# Substitutions in a minibinder against the arginine repressor

The target is the arginine repressor of *Bifidobacterium longum*.

Target sequence: MSETGPSLQRPATRAARLSAIEQALATHIITSQSQLSKILIDEGIAVTQATLSRDLDEMHAVKTRLKDGTVAYAVGRSVVASEGEDVGERGEAQMSRVLNGLVTSVAAAGNLVVVHTPSGAAQYVASVIDKQPIEGVLGTIAGDDTVMVICTNDDTAVSRSDWLLSLASK

Starting binder sequence: MSALEILIMNLEEYKSDLEREGADDDFSEEDKEWMRREAADVQVLISLLKKAETEEQIQELKDMFSFSLAIVDYFEEYEANQ

Folding the sequences together gives this model.
Amino acid sequence: MSETGPSLQRPATRAARLSAIEQALATHIITSQSQLSKILIDEGIAVTQATLSRDLDEMHAVKTRLKDGTVAYAVGRSVVASEGEDVGERGEAQMSRVLNGLVTSVAAAGNLVVVHTPSGAAQYVASVIDKQPIEGVLGTIAGDDTVMVICTNDDTAVSRSDWLLSLASK
Amino acid sequence: MSALEILIMNLEEYKSDLEREGADDDFSEEDKEWMRREAADVQVLISLLKKAETEEQIQELKDMFSFSLAIVDYFEEYEANQ
């Protein structure tokens, strides 16, 4: 009948938890998730930081500036991006932000795109590129300050080099 | 502990929670995937923070990871601890 273990309670616990989050945000000025977690614990709702972060993301929580300059959490604002509508744009926006901050040069060489970074940043840059399915890119290899992006052919490498540079320039 | 050491410690704890819950079948697959993605981003942030030499570099990392409100909160604690 019920699932093994506490799973029936978890759905009811989730609904109660989300309601408590909404109530806490409506009745307190909350400036951090740590503060929110403490309020929930005082009400008998134990939640990890990971669960709380996921809940707030699902509720489309934002931080907004109040009249006195305090930046506080809020839910229910109509500035809501649909989760499915923005996935590709969020990934590209993250990639652009990372590349802008860390890419120092980009060049095509044969079917390869060579990307330079500060010392120690190449693996992260490579991982961000690998998170996006990029047509014509087979994969990346990272050293300490150099990422080699392996493309299916030379024309693709030129095209992807230009594209990566444009993202790094935003 | 320095403010930076506290920031890294808080991020390590957050990552640990994310990894545990990202493998917990009591969460939906959508929730687990979100947690695994966030954990991967946090791990890379930690690695970059350990290599950061200037406050400007640290603030660039805050902007780079600003898509996560939890991470922004940790940076705001860091800024308050300085």
């Amino acid at each position: 009948m019920s699932e093994t273990g506490p799973s029936l309670q978890r759905p009811a616990t989730r609904a109660a938890r989300l309601s408590a989050i909404e109530q806490a945000l409506a009745t307190h000025i909350i400036t951090s998730q740590s503060q929110l977690s403490k309020i929930l614990i005082d009400e008998g709702i134990a939640v990890t930081q990971a669960t709380l972060s996921r809940d707030l993301d699902e509720m489309h929580a934002v931080k907004t500036r109040l009249k006195d300059g305090t930046v506080a959490y809020a839910v229910g604002r109509s500035v809501v991006a649909s989760e499915g509508e923005d996935v590709g744009e969020r990934g590209e926006a993250q990639m652009s932000r990372v590349l802008n901050g860390l890419v120092t040069s980009v060049a095509a060489a044969g079917n390869l795109v060579v990307v330079h970074t500060p010392s120690g940043a190449a693996q992260y840059v490579a991982s961000v590129i690998d998170k996006q399915p990029i047509e014509g890119v087979l994969g990346t290899i990272a050293g300490d300050d150099t990422v080699m992006v392996i493309c299916t052919n030379d024309d693709t490498a030129v095209s992807r080099s230009d594209w990566l540079l444009s993202l790094a320039s935003k | 502990m320095s403010a930076l050491e506290i920031l890294i410690m808080n991020l390590e704890e957050y990552k640990s929670d994310l990894e545990r819950e990202g493998a917990d079948d009591d969460f939906s697959e959508e929730d687990k995937e979100w947690m695994r993605r966030e954990a991967a981003d946090v791990q890379v942030l930690i690695s970059l923070l350990k290599k950061a030499e200037t406050e400007e570099q640290i603030q660039e990392l805050k902007d780079m990871f600003s898509f996560s409100l939890a991470i922004v909160d940790y940076f705001e604690e860091y800024e308050a601890n300085q």

Every structure and binding effect described here was computed rather than measured.

## Helix 4 and the loops

The first variant combined S66Q and E76Y. Binder S66, in a loop, only grazed target R97, while binder E76 on helix 4 formed a salt bridge with target K63. With both in place, the binder was predicted to bind worse than the start, which remained the running best. Binder Q66 found no steady partner, and Y76 merely brushed target K63. The lost charge pair is an obvious suspect, but this variant could not separate it from the tyrosine's bulk or the loop change.

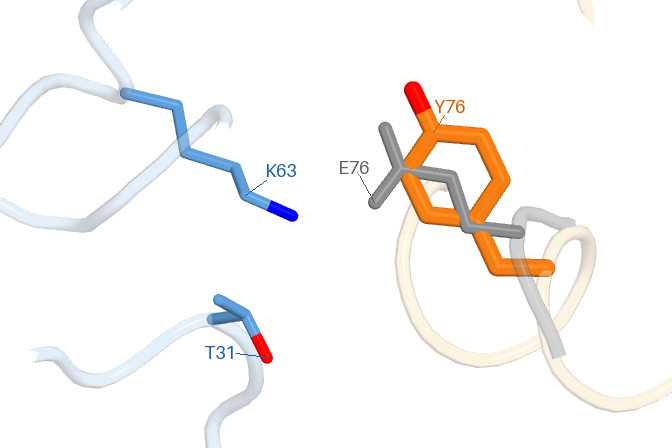
E76Y beside target T31 and K63, with the old side chain gray, the new one orange and target residues blue. In every panel, a dashed line is a polar contact in that particular model; the text follows the consensus of the predictions, so the two can differ.

Next came M35R with L69V. Binder M35 on helix 2 lightly touched target A50, T51 and R54, and binder L69 on helix 4 nestled against target A61, V62, K63 and Y73. Against the running best, the computed outcome was a large loss, and the pair was dropped. No reliable pose emerged. Valine may be too short to fill the leucine's site, or the new arginine may be repelled by target R54.

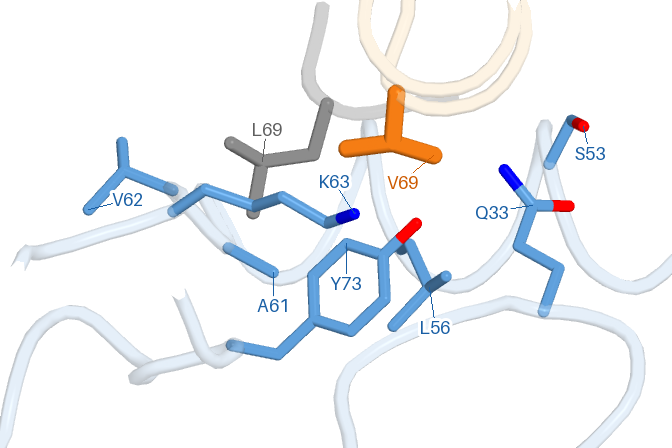
L69V among target Q33, S53, L56, A61, V62, K63 and Y73.

D26Q altered a binder loop residue with no lasting target contact. Predicted affinity held about steady, and the substitution was not kept. The glutamine found no partner either, suggesting that this charge mattered little.

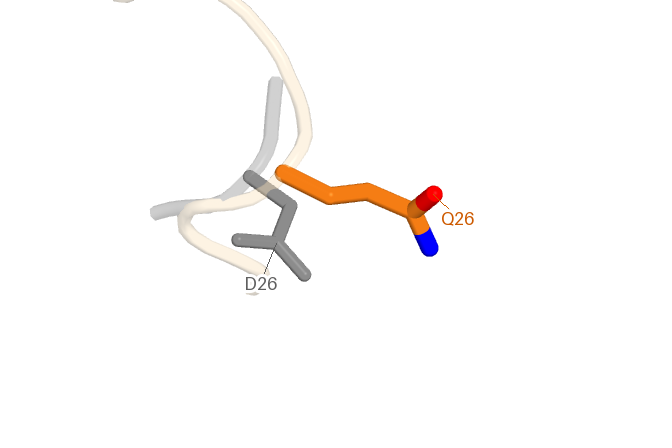
D26Q, with the old binder laid onto the new pose and no target residue near enough to draw.

## Helices 1, 2 and 3

Y14H was paired with E30Y. Binder Y14 on helix 1 lay against target Q49 and S53, hydrogen-bonding to the serine. Binder E30 on helix 2 formed a salt bridge with target R54, close to the like charge of target E58. The pair was expected to weaken binding and was set aside. The histidine retained target Q49 but lost S53, while the new tyrosine leaned on target R54 without a charge pair. Histidine's shorter reach is a plausible cause, though neither substitution was tested alone.

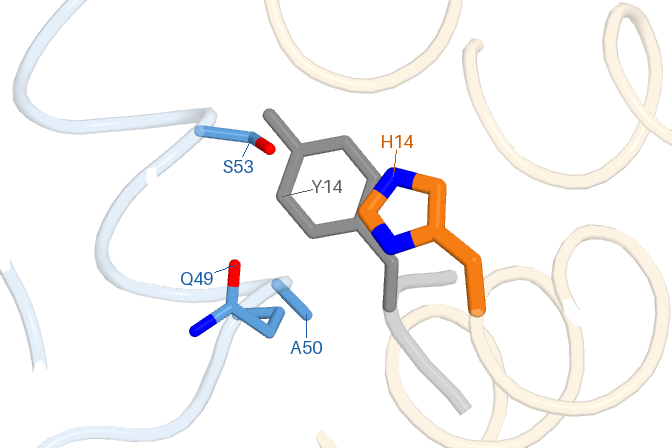
Y14H beside target Q49, A50 and S53.

The binder was then changed by D41N and D63E. Its D41 on helix 2 had formed a salt bridge with target K131, and its D63 on helix 3 a backbone hydrogen bond to target R97. What followed was a predicted enhancement of binding, making this the running best. Binder N41 now rested on target Y124, and binder E63 on target R97. A neutral amide may sit more comfortably than a carboxylate beside an aromatic ring, but the credit belongs to the pair.

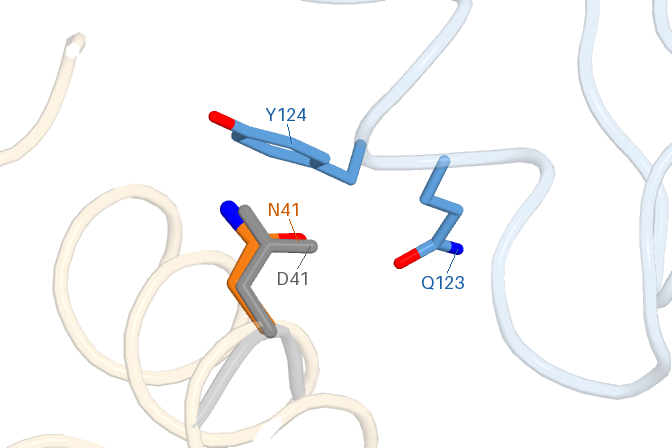
D41N near target Q123 and Y124, with the old binder laid onto the new pose.

L18Y, E21T and D31E came together. Binder L18 touched target A50, binder E21 hydrogen-bonded to target T48 and T51, and binder D31 paired with target R54. For this variant, modelled affinity declined, and the running best stood. The tyrosine still touched target A50 and the new glutamate kept the salt bridge. The threonine bonded to target T48 and touched A50 but no longer reached T51. Binder Y14 and W34 also lost their packing against target S53, and the tryptophan its bond to target D57, so the whole patch may have loosened despite new bonds from binder D17 to the target backbone.

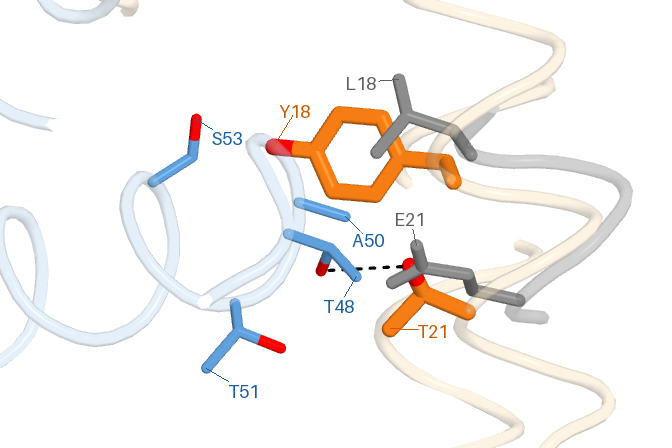
E21T and L18Y beside target T48, A50, T51 and S53.

## Around target R54 and K63

In the running best, binder E30 only skimmed target R54. With E30Q in place, the binder was predicted to bind about as well, and the substitution was not adopted. The glutamine made the same glancing contact, so the charge here appeared dispensable.

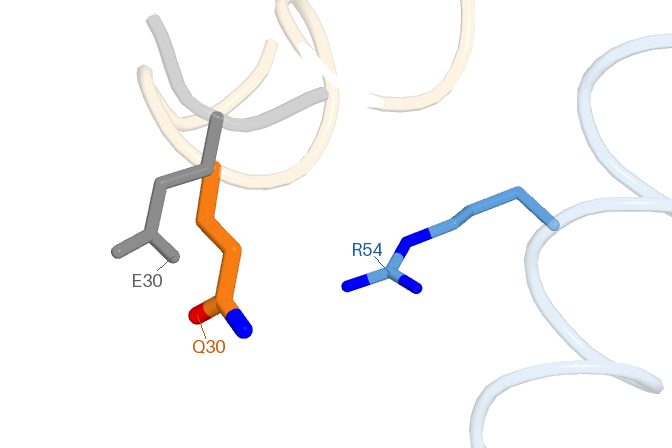
E30Q beside target R54.

E76N replaced the binder glutamate that paired with target K63. Compared with the running best, the computed outcome was a wash, and the glutamate stayed. The asparagine scarcely reached the lysine, and binder L69 lost contact with it too. This salt bridge seemed to contribute little, which points to the tyrosine itself or S66Q as the trouble in the first variant.

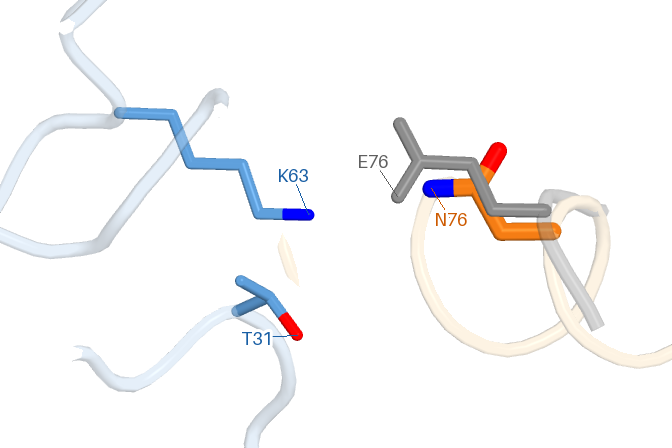
E76N beside target T31 and K63.

W34Y changed a binder tryptophan on helix 2 that lay across target S53, R54 and D57 and hydrogen-bonded to the aspartate. Predicted affinity fell slightly, so the tryptophan was retained. The tyrosine covered the same residues but bonded to the side chain and backbone of target S53 instead. The broader indole, with its NH directed at target D57, may fit a little better.

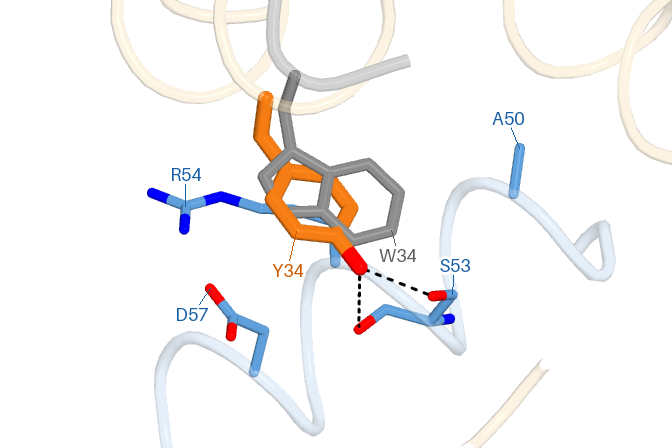
W34Y against target A50, S53, R54 and D57.

## The target backbone at Q49 and A50

D17E and Y74M altered marginal contacts: binder D17 brushed target T48, Q49 and A50, and binder Y74 grazed target Q49. The pair was expected to leave binding much as it was and was not carried forward. The longer glutamate hydrogen-bonded to the backbone of target Q49 and A50, while the methionine stayed peripheral. The cost of ordering and desolvating a flexible side chain may have offset those bonds.

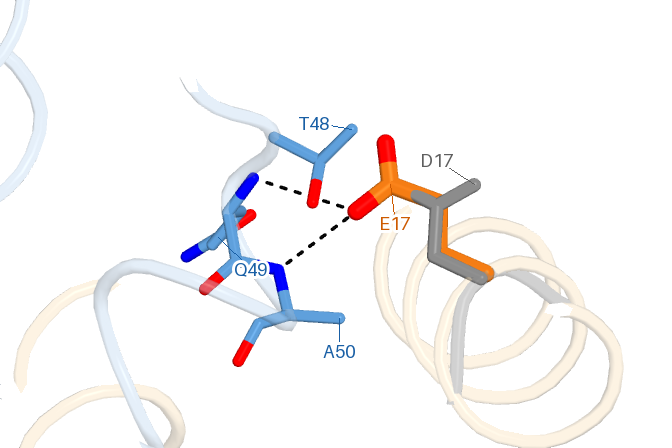
D17E beside target T48, Q49 and A50.

D17E appeared again with E30G and V42T. Binder D17 had the same faint contacts, binder E30 skimmed target R54, and binder V42 had no steady partner. No net effect on binding was predicted, and the running best was unchanged. The new glutamate repeated its backbone bonds, while neither the glycine nor the threonine engaged the target. Once more, added hydrogen bonds brought no evident benefit.

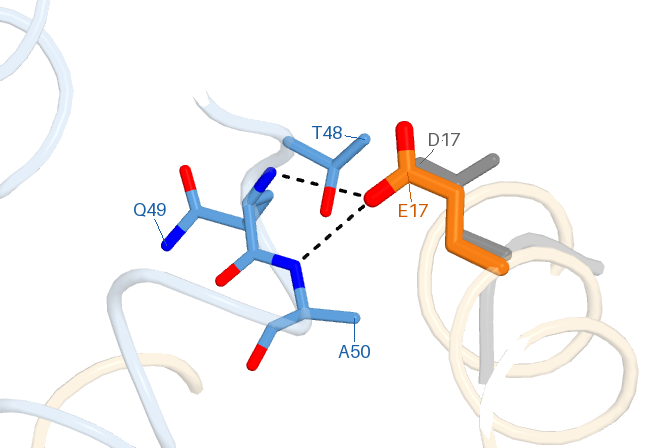
D17E in this variant, with target T48, Q49 and A50.

## Helix 2, from target Y124 to R54

V44F enlarged a binder side chain that sat against target G120 and A121. For this variant, predicted affinity improved, and it became the running best. The phenylalanine reached target L102, A121 and Y124, probably filling a hydrophobic recess that valine left partly empty. Further along the helix, binder R37 gained a hydrogen bond to target Q123 and a salt bridge with target D130, hinting that the helix had seated more closely.

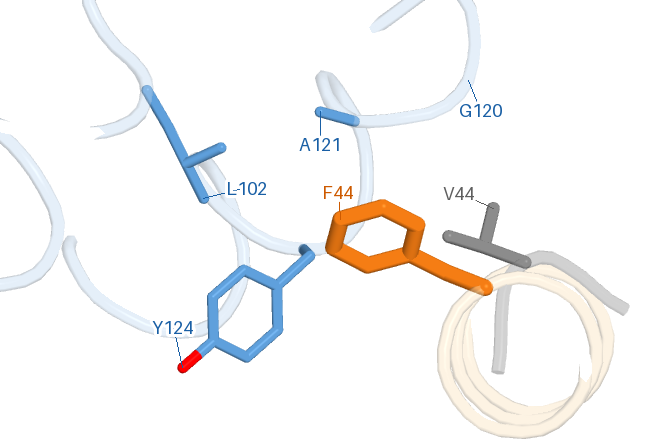
V44F among target L102, G120, A121 and Y124.

E30G and E33F were tried on this background, where binder E30 again formed a salt bridge with target R54 and binder E33 had no stable contact. With both in place, the binder was predicted to bind about the same, and the running best stood. Neither new residue held on to the target, again suggesting that this salt bridge was expendable.

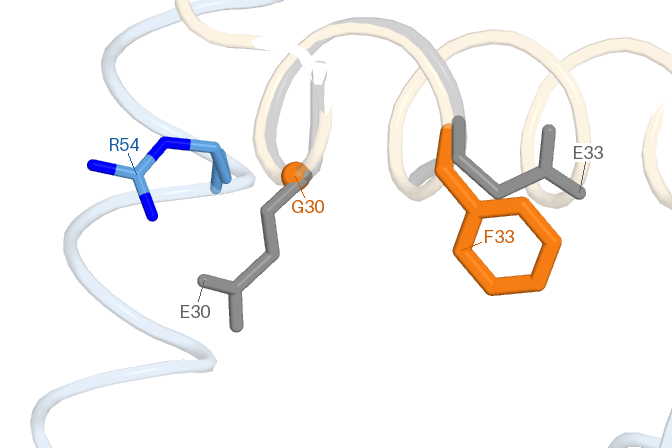
E30G and E33F, with target R54.

Another variant combined D31E, F44W and M64T. Binder D31 paired with target R54, binder F44 lay against target L102, A121 and Y124, and binder M64 held target Y124 through packing and a backbone hydrogen bond. The computed outcome against the running best was a large loss, and all three were discarded. The glutamate preserved the salt bridge, but the tryptophan and threonine had no steady contacts, and binder R37 let go of target Q123 and D130. Tryptophan may be too large for the recess, or threonine too short to replace methionine, and a cost from D31E cannot be excluded.

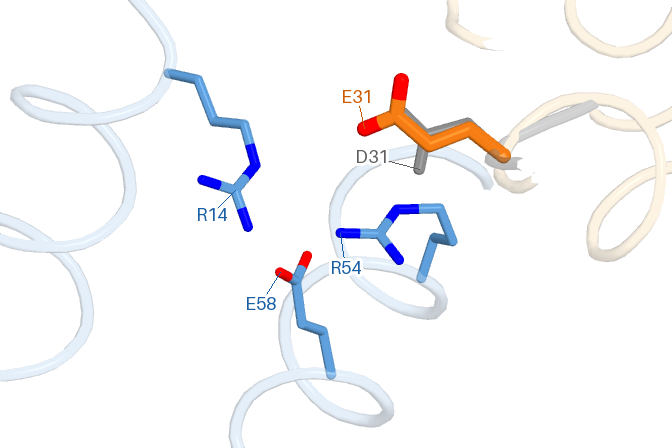
D31E near target R14, R54 and E58.

L7M was combined with E30G and E33F. Binder L7 on helix 1 and binder E33 lacked steady target contacts, while binder E30 paired with target R54. Predicted affinity rose slightly, and this became the running best. Binder G30 just grazed target R54, binder F33 brushed target T140, and binder M7 had no lasting contact. Since the other two substitutions had been neutral on the same background, L7M seems to have tipped the balance, though the contacts do not explain how.

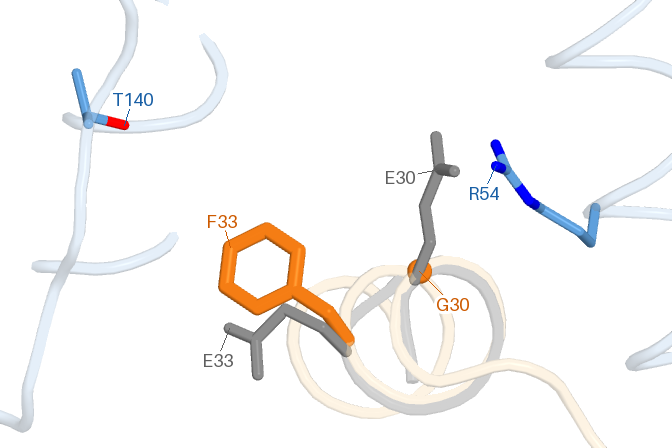
E30G and E33F, with target R54 and T140.

## The interface as a whole

The best design carried L7M, E30G, E33F, D41N, V44F and D63E, and was predicted to bind far better than the start.

Final binder sequence: MSALEIMIMNLEEYKSDLEREGADDDFSEGDKFWMRREAANVQFLISLLKKAETEEQIQELKEMFSFSLAIVDYFEEYEANQ

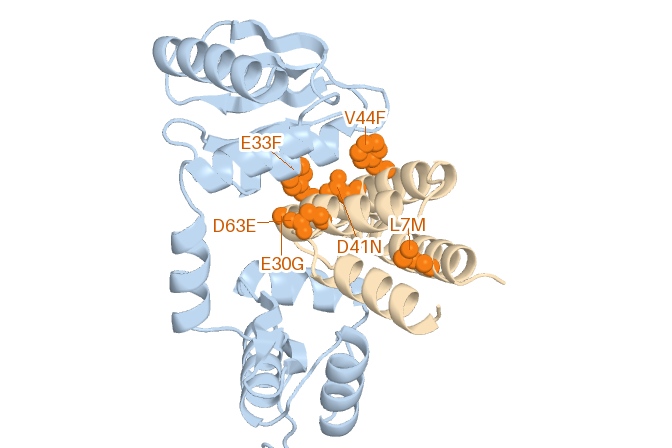
The final complex, with the target pale blue, the binder pale orange and side chains that differ from the start as orange spheres.

The predictions favor a binder that surrounds target Y124 with hydrophobic side chains, here binder F44, M64, F65 and F67. Phenylalanine at binder position 44 has the clearest support, having improved predicted binding on its own. Nearby, they favor a neutral amide at binder position 41, tested only alongside D63E. In the final model it bonded to target S127 and the Y124 backbone, while binder R37 engaged target Q123, D130 and T140.

Along target T48 to D57, the favored binder offers hydrogen-bonding aromatics at Y14 and W34, a glutamate at position 21 that reaches target T48 and T51, and an aspartate at position 31 facing target R54. On helix 4, it keeps L69 against target A61 to K63, with binder D73 pairing with that lysine. Most of these preferences rest on combined substitutions, and binder R37, F65, F67 and D73 were never varied.

The predictions argue against combinations that shorten binder Y14, E21, M64 or L69, enlarge position 44 to tryptophan, or put arginine at position 35. They were largely indifferent to the salt bridges from binder positions 30 and 76 and to extra hydrogen bonds from position 17, so they favor well-fitted packing over additional polar contacts at the rim.